# Interface edits in a nanobody designed against OBP10

The target was OBP10 from Syrphini.

Target sequence: MKFLIAVVVLAALASAEYQVKTREDLTKFRDECVAKLGTPQAELEKYKKWNFPDDETAHSYLHCILKKFELYDDEKGFNVEDIHKQMVGGSHADHSDDTHAKIENCAKEANAAEANVRAYRGALCFMREHLHLVQKSVHAHEHDHSQH

Starting nanobody (both chains are numbered sequentially): QVQLQESGGGLVQPGGSLRLSCAASGLTDDIILMGWFRQAPGKEREFVAMIQLIFDETDYADSVKGRFTISRDNGKNTVYLQMDSLKPEDTAVYYCAARTVAQLTAISEDEYYSWGQGTQVTVSS

All structures and changes in binding described here were computed, and none was measured.

## CDR2 and CDR1 beside target Arg23 and Trp50

The first variant carried D56Y in CDR2, where Asp56 had formed a backbone hydrogen bond with target Arg23. In the prediction, the edit appeared to impair binding. Tyr56 could not be placed reliably. A backbone bond need not depend on the side chain, so the cost may have come from losing a negative charge near the arginine or from altering the loop's shape.

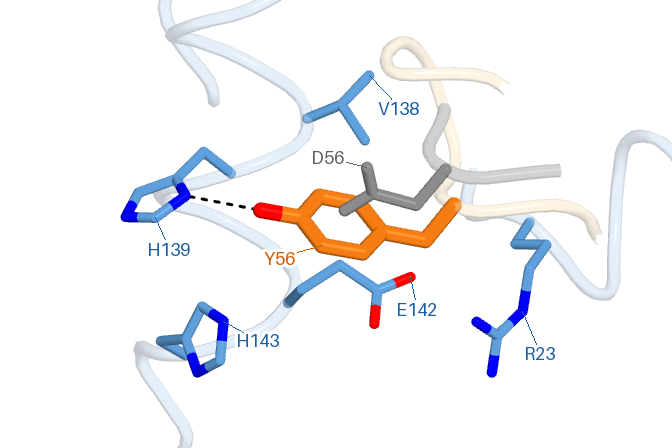
D56Y is shown with target Arg23, His139 and Glu142, with the old side chain in gray, the new one in orange and target residues in blue. Each close-up shows one of several predicted models, with close polar atoms joined by dashes; a bond that most other predictions lack is treated as absent in the text.

F55Y added a hydroxyl to the neighboring CDR2 residue, whose ring had rested against target Thr22, Leu26, Trp50 and Phe69. What it produced was weaker predicted binding. The model settled on no clear arrangement, but a hydroxyl is costly to bury without a partner, and these largely nonpolar surroundings may have offered none.

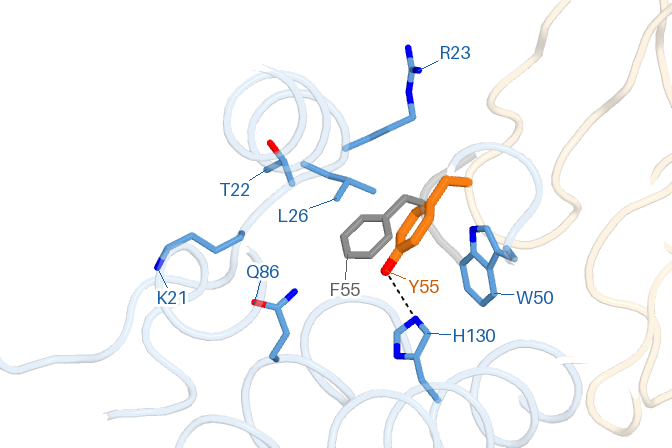
F55Y is shown with target residues including Thr22, Leu26 and Trp50.

The binder was next altered by I32K in CDR1, where Ile32 had lain against target Trp50 and Leu131. Its modelled grip was thereby loosened. The lysine's contacts were uncertain, although a charged amine would plausibly be a poor match for two hydrophobic side chains.

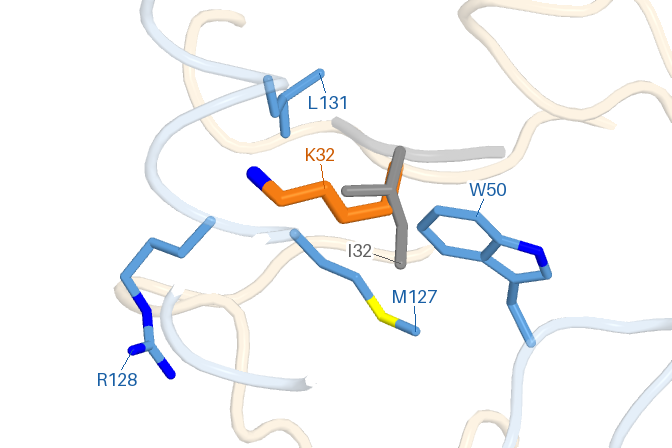
I32K, laid onto the incumbent's pose, is shown with target Trp50, Met127, Arg128 and Leu131.

D56G removed the side chain of Asp56, the CDR2 residue with the backbone bond to target Arg23. It appeared to reduce predicted binding, and no dependable geometry emerged. Since both a large replacement and a minimal one fared worse, bulk alone was an unlikely explanation. Aspartate probably contributed through its charge or its influence on the loop.

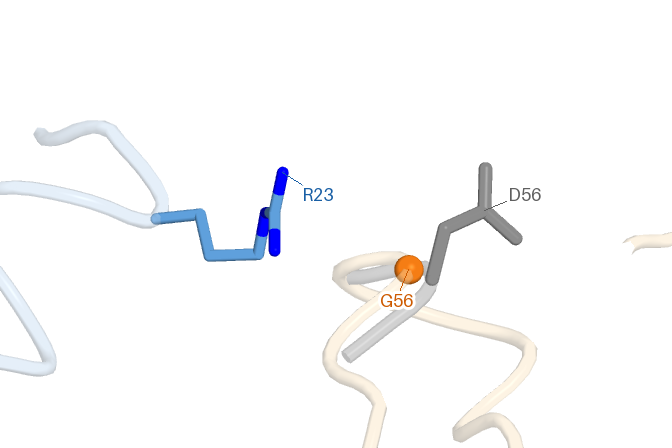
D56G is shown with target Arg23.

One variant combined F55V with Y112H. Phe55 had occupied the patch around target Leu26 and Trp50, while Tyr112 in CDR3 had touched and hydrogen-bonded to target Asn51. The pair yielded weaker computed binding, with neither new residue confidently located. Valine would cover less surface than the phenyl ring, but its effect could not be separated from that of the histidine.

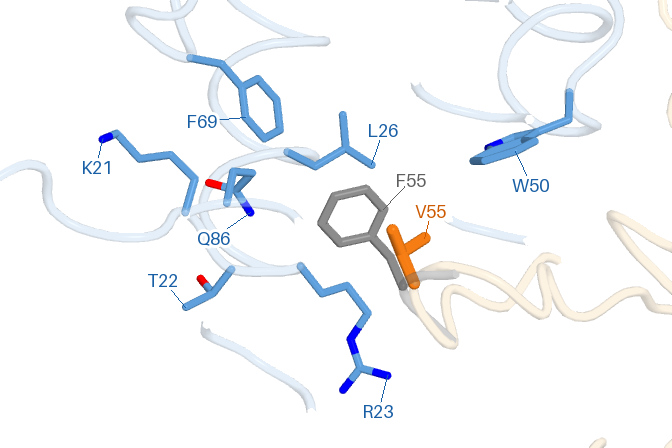
F55V, laid onto the incumbent's pose, is shown with target residues including Leu26, Trp50 and Phe69.

I32P and F55Y together replaced the binder's Ile32 and Phe55, both of which had touched target Trp50. The predicted hold on the target slackened, and the docking was uncertain. Proline could have distorted CDR1, but F55Y had already been unfavorable alone, so the result said little about proline itself.

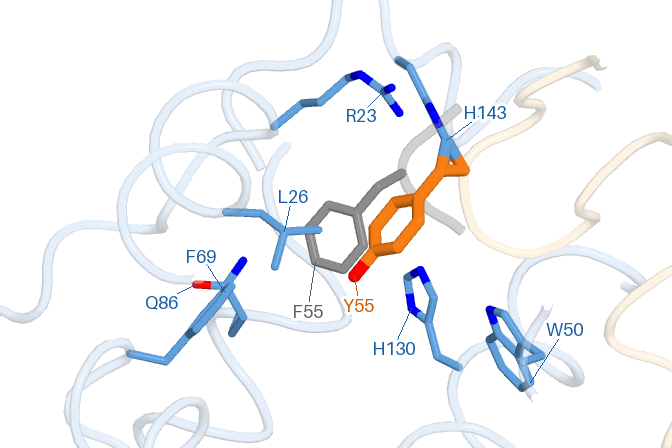
F55Y is shown with target residues including Leu26, Trp50 and Phe69.

## The surface around target Leu131

V101L lengthened a CDR3 side chain that had leaned on target Arg128. The edit appeared to improve predicted binding, and this variant became the incumbent. Leu101 kept the Arg128 contact and also reached target Leu131. The additional carbon probably allowed a fuller nonpolar fit between that leucine and the aliphatic stem of the arginine.

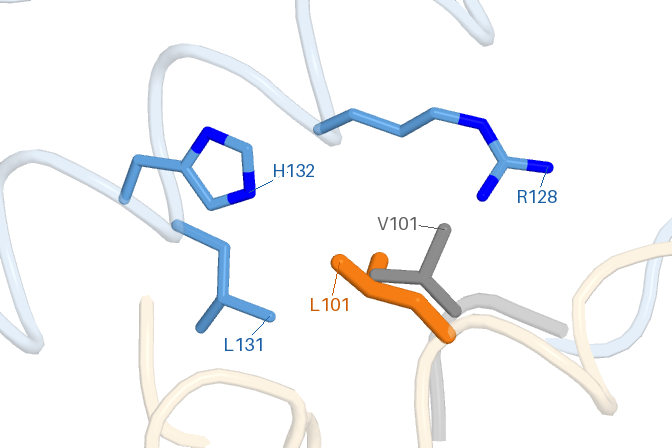
V101L is shown with target Arg128, Leu131 and His132.

D30T was paired with F55L. Asp30 in CDR1 had only grazed target Leu131 and His132, whereas Phe55 had sat against target Thr22, Leu26, Trp50 and Phe69. What resulted was much weaker predicted binding, without a trustworthy pose. Loss of the aromatic ring was a plausible cause, since leucine preserves hydrophobicity but not a flat face. A contribution from D30T could not be excluded.

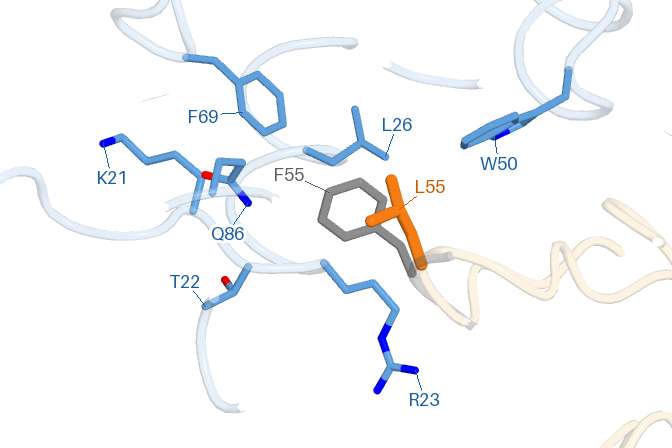
F55L, laid onto the incumbent's pose, is shown with target residues including Leu26, Trp50 and Phe69.

The binder was then altered by I31V and L53E. Ile31 in CDR1 had made a backbone hydrogen bond to target Gln135, and Leu53 in CDR2 had brushed target Leu131, Val134 and Gln135. Its computed grip was greatly loosened, and the new contacts could not be established. A carboxylate beside nonpolar residues seemed more disruptive than the loss of one carbon at position 31, although neither edit was tested alone.

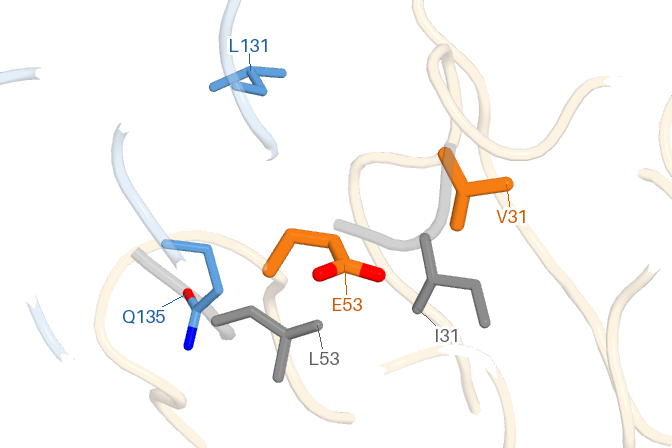
L53E and I31V are shown with target Leu131 and Gln135.

Q52F and L53F placed adjacent aromatic rings in CDR2. Gln52 had lain against target Trp50, and Leu53 had made only light contact near target Leu131. The edits appeared to impair predicted binding severely. No reliable structure was available to explain this, but the rings may have crowded the interface or reshaped the loop.

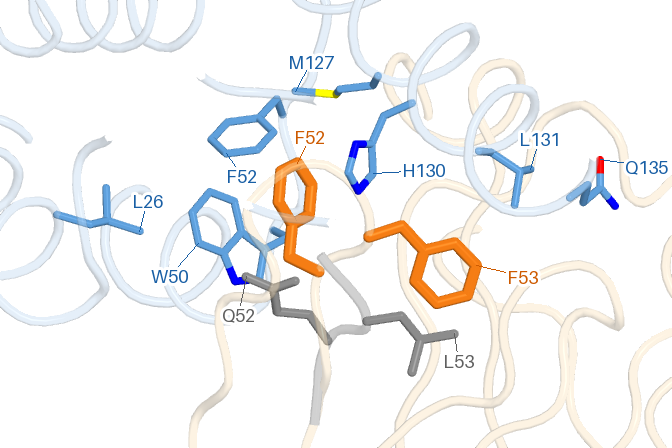
Q52F and L53F are shown with target residues including Trp50, Leu131 and Gln135.

Another variant combined I32L with Y112L. In the incumbent, Ile32 had touched only target Leu131, and Tyr112 had no longer held any consistent target contact. The combination produced tighter modelled binding, and both edits joined V101L in the new incumbent.

Leu32 spanned target Trp50 and Leu131, while Leu112 skimmed target Asn51. Elsewhere, binder Gln52 gained a hydrogen bond to Trp50, Arg99 came against target Lys49, and Gln103 gained a backbone hydrogen bond to Asn51. Binder Thr28 lost its backbone bond to target Gln135, and Ile54 and Phe55 lost contact with target His130 and Phe69, respectively. The binder may thus have settled more closely around the Trp50 loop, though neither edit could be credited separately.

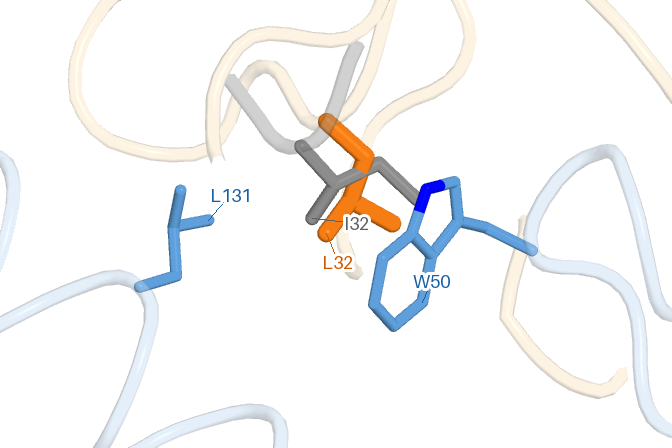
I32L is shown with target Trp50 and Leu131.

## The target's Trp50–Pro53 loop and the neighboring helices

L112T put a smaller, polar residue in CDR3 where leucine had just reached target Asn51. The binder's predicted grip was thereby loosened. Thr112 made the same marginal contact, but binder Leu104 lost its packing against target Phe52, Leu124 and Arg128. Position 112 may therefore have acted indirectly, by supporting the conformation of CDR3.

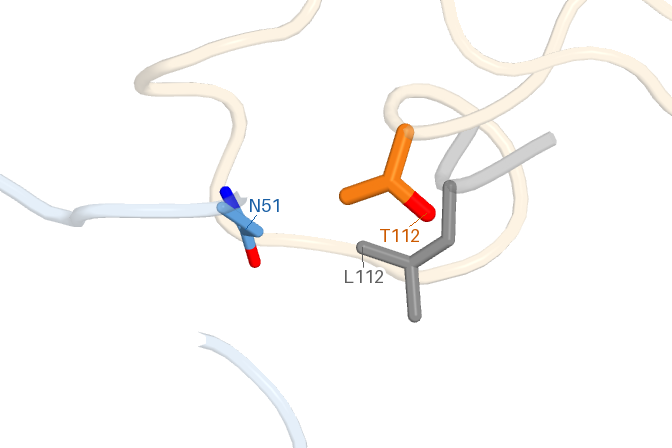
L112T is shown with target Asn51.

L53K changed a CDR2 leucine that had no persistent target contact in the incumbent. It appeared to weaken predicted binding sharply, leaving the pose unresolved. The incumbent's contacts did not account for so large an effect. With the earlier glutamate and phenylalanine variants, it suggested that this position needed a moderately sized nonpolar residue, perhaps to shape the loop, although only lysine was tested alone.

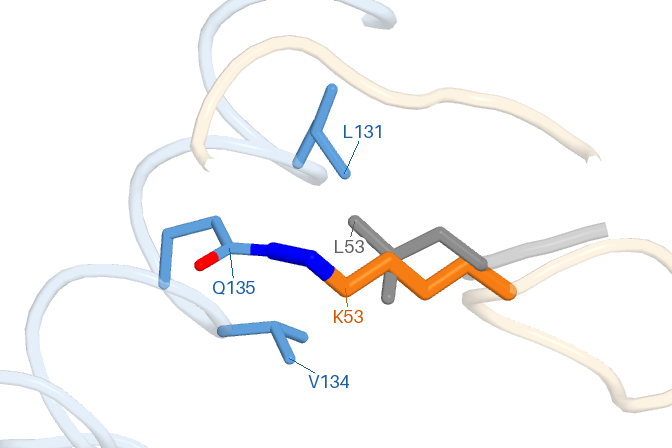
L53K is shown with target Leu131, Val134 and Gln135.

R99I replaced a CDR3 arginine that had hydrogen-bonded to the backbone of target Lys49 and lain along Lys49, Trp50 and Asn51. What it produced was far weaker computed binding. Ile99 could not be positioned with confidence. Its side chain is shorter and cannot donate a hydrogen bond, so it probably gave up both the polar anchor and much of the packing.

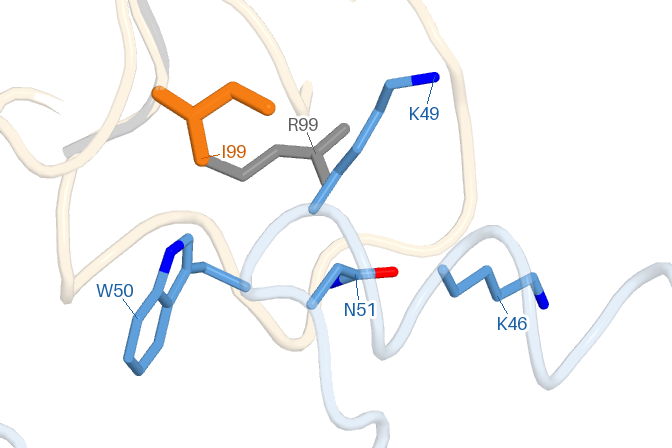
R99I, laid onto the incumbent's pose, is shown with target Lys46, Lys49, Trp50 and Asn51.

The binder was also altered by D29S together with the reversion L101V. Asp29 in CDR1 had lightly touched target Leu131, Gln135 and His139, and Leu101 had rested on target Arg128 and Leu131. The modelled hold was thereby weakened. Ser29 grazed Leu131, His132 and Gln135, Val101 retained both partners, and binder Glu57 gained contact with target Arg23. These contacts offered no clear explanation. The result agreed with the earlier preference for leucine at 101, but D29S may also have contributed.

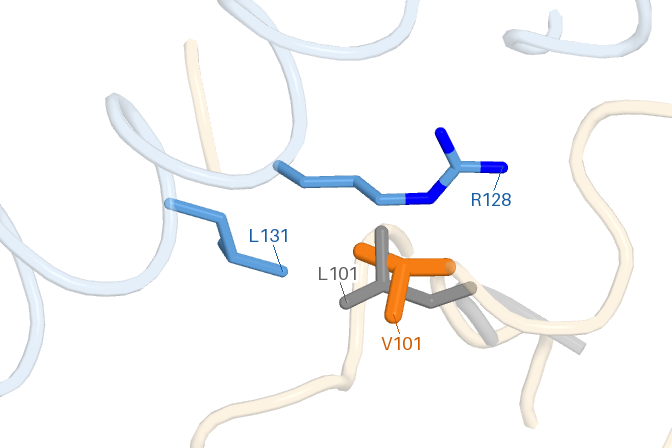
L101V is shown with target Arg128 and Leu131.

I107V shortened a CDR3 residue that had made only glancing contact with target Pro53. The edit appeared to strengthen predicted binding and was carried forward. Val107 sat against Pro53 more fully, suggesting that the smaller side chain let the two loops approach more closely.

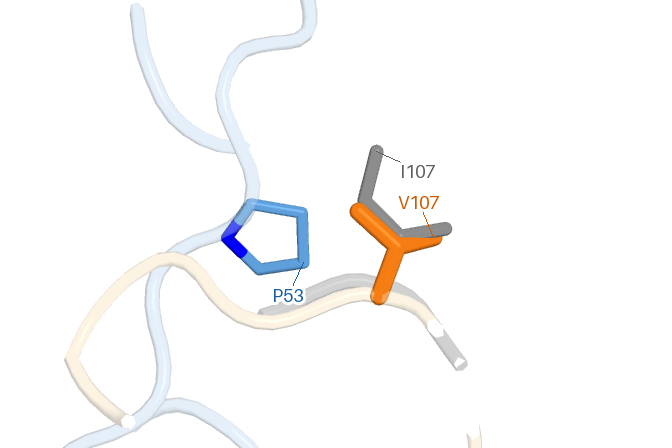
I107V is shown with target Pro53.

## The assembled interface

The best design overall carried I32L, V101L, I107V and Y112L. It was predicted to bind far better than the starting nanobody, with moderate confidence in the modelled interface.

Its sequence was: QVQLQESGGGLVQPGGSLRLSCAASGLTDDILLMGWFRQAPGKEREFVAMIQLIFDETDYADSVKGRFTISRDNGKNTVYLQMDSLKPEDTAVYYCAARTLAQLTAVSEDELYSWGQGTQVTVSS

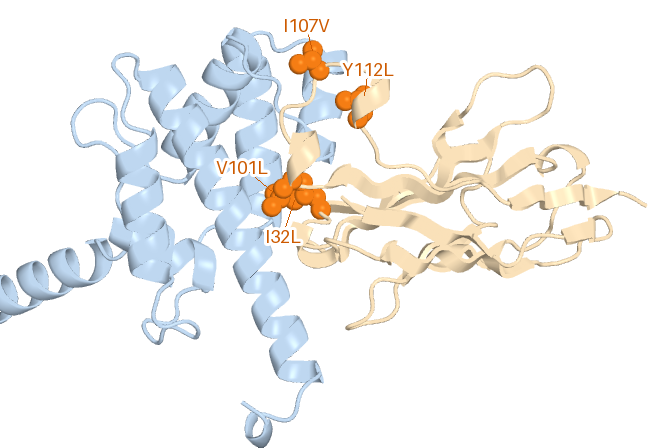
The whole complex is shown with the target in pale blue, the binder in pale orange and the side chains that differ from the start as orange spheres.

The predictions favored a binder that enclosed target Trp50 and Leu131 with aliphatic side chains. Binder Leu32 and Ile54 bridged those two residues, Leu101 covered target Arg128, Leu131 and His132, and Leu104 met target Trp50, Leu124 and Arg128. Phenylalanine was preferred at binder position 55, against target Arg23 and Leu26, and valine at 107, against target Pro53. Leucine was favored at 53 and 112 even when their direct contacts were sparse.

Polar contacts secured the target's Lys48–Phe52 stretch. Binder Arg99 bonded to the Lys49 backbone, Gln52 bonded to Trp50 and the Lys48 backbone, and the CDR3 backbone engaged Asn51 and Phe52. Binder Glu57 and Asp59 formed salt bridges with target Arg23 and Lys49, respectively, although neither was varied.

Among single edits, the predictions disfavored lysine at binder position 32 or 53, a hydroxyl on Phe55, tyrosine or glycine in place of Asp56, threonine at 112 and isoleucine in place of Arg99. They favored keeping the polar anchors and making small changes of shape among the aliphatic side chains.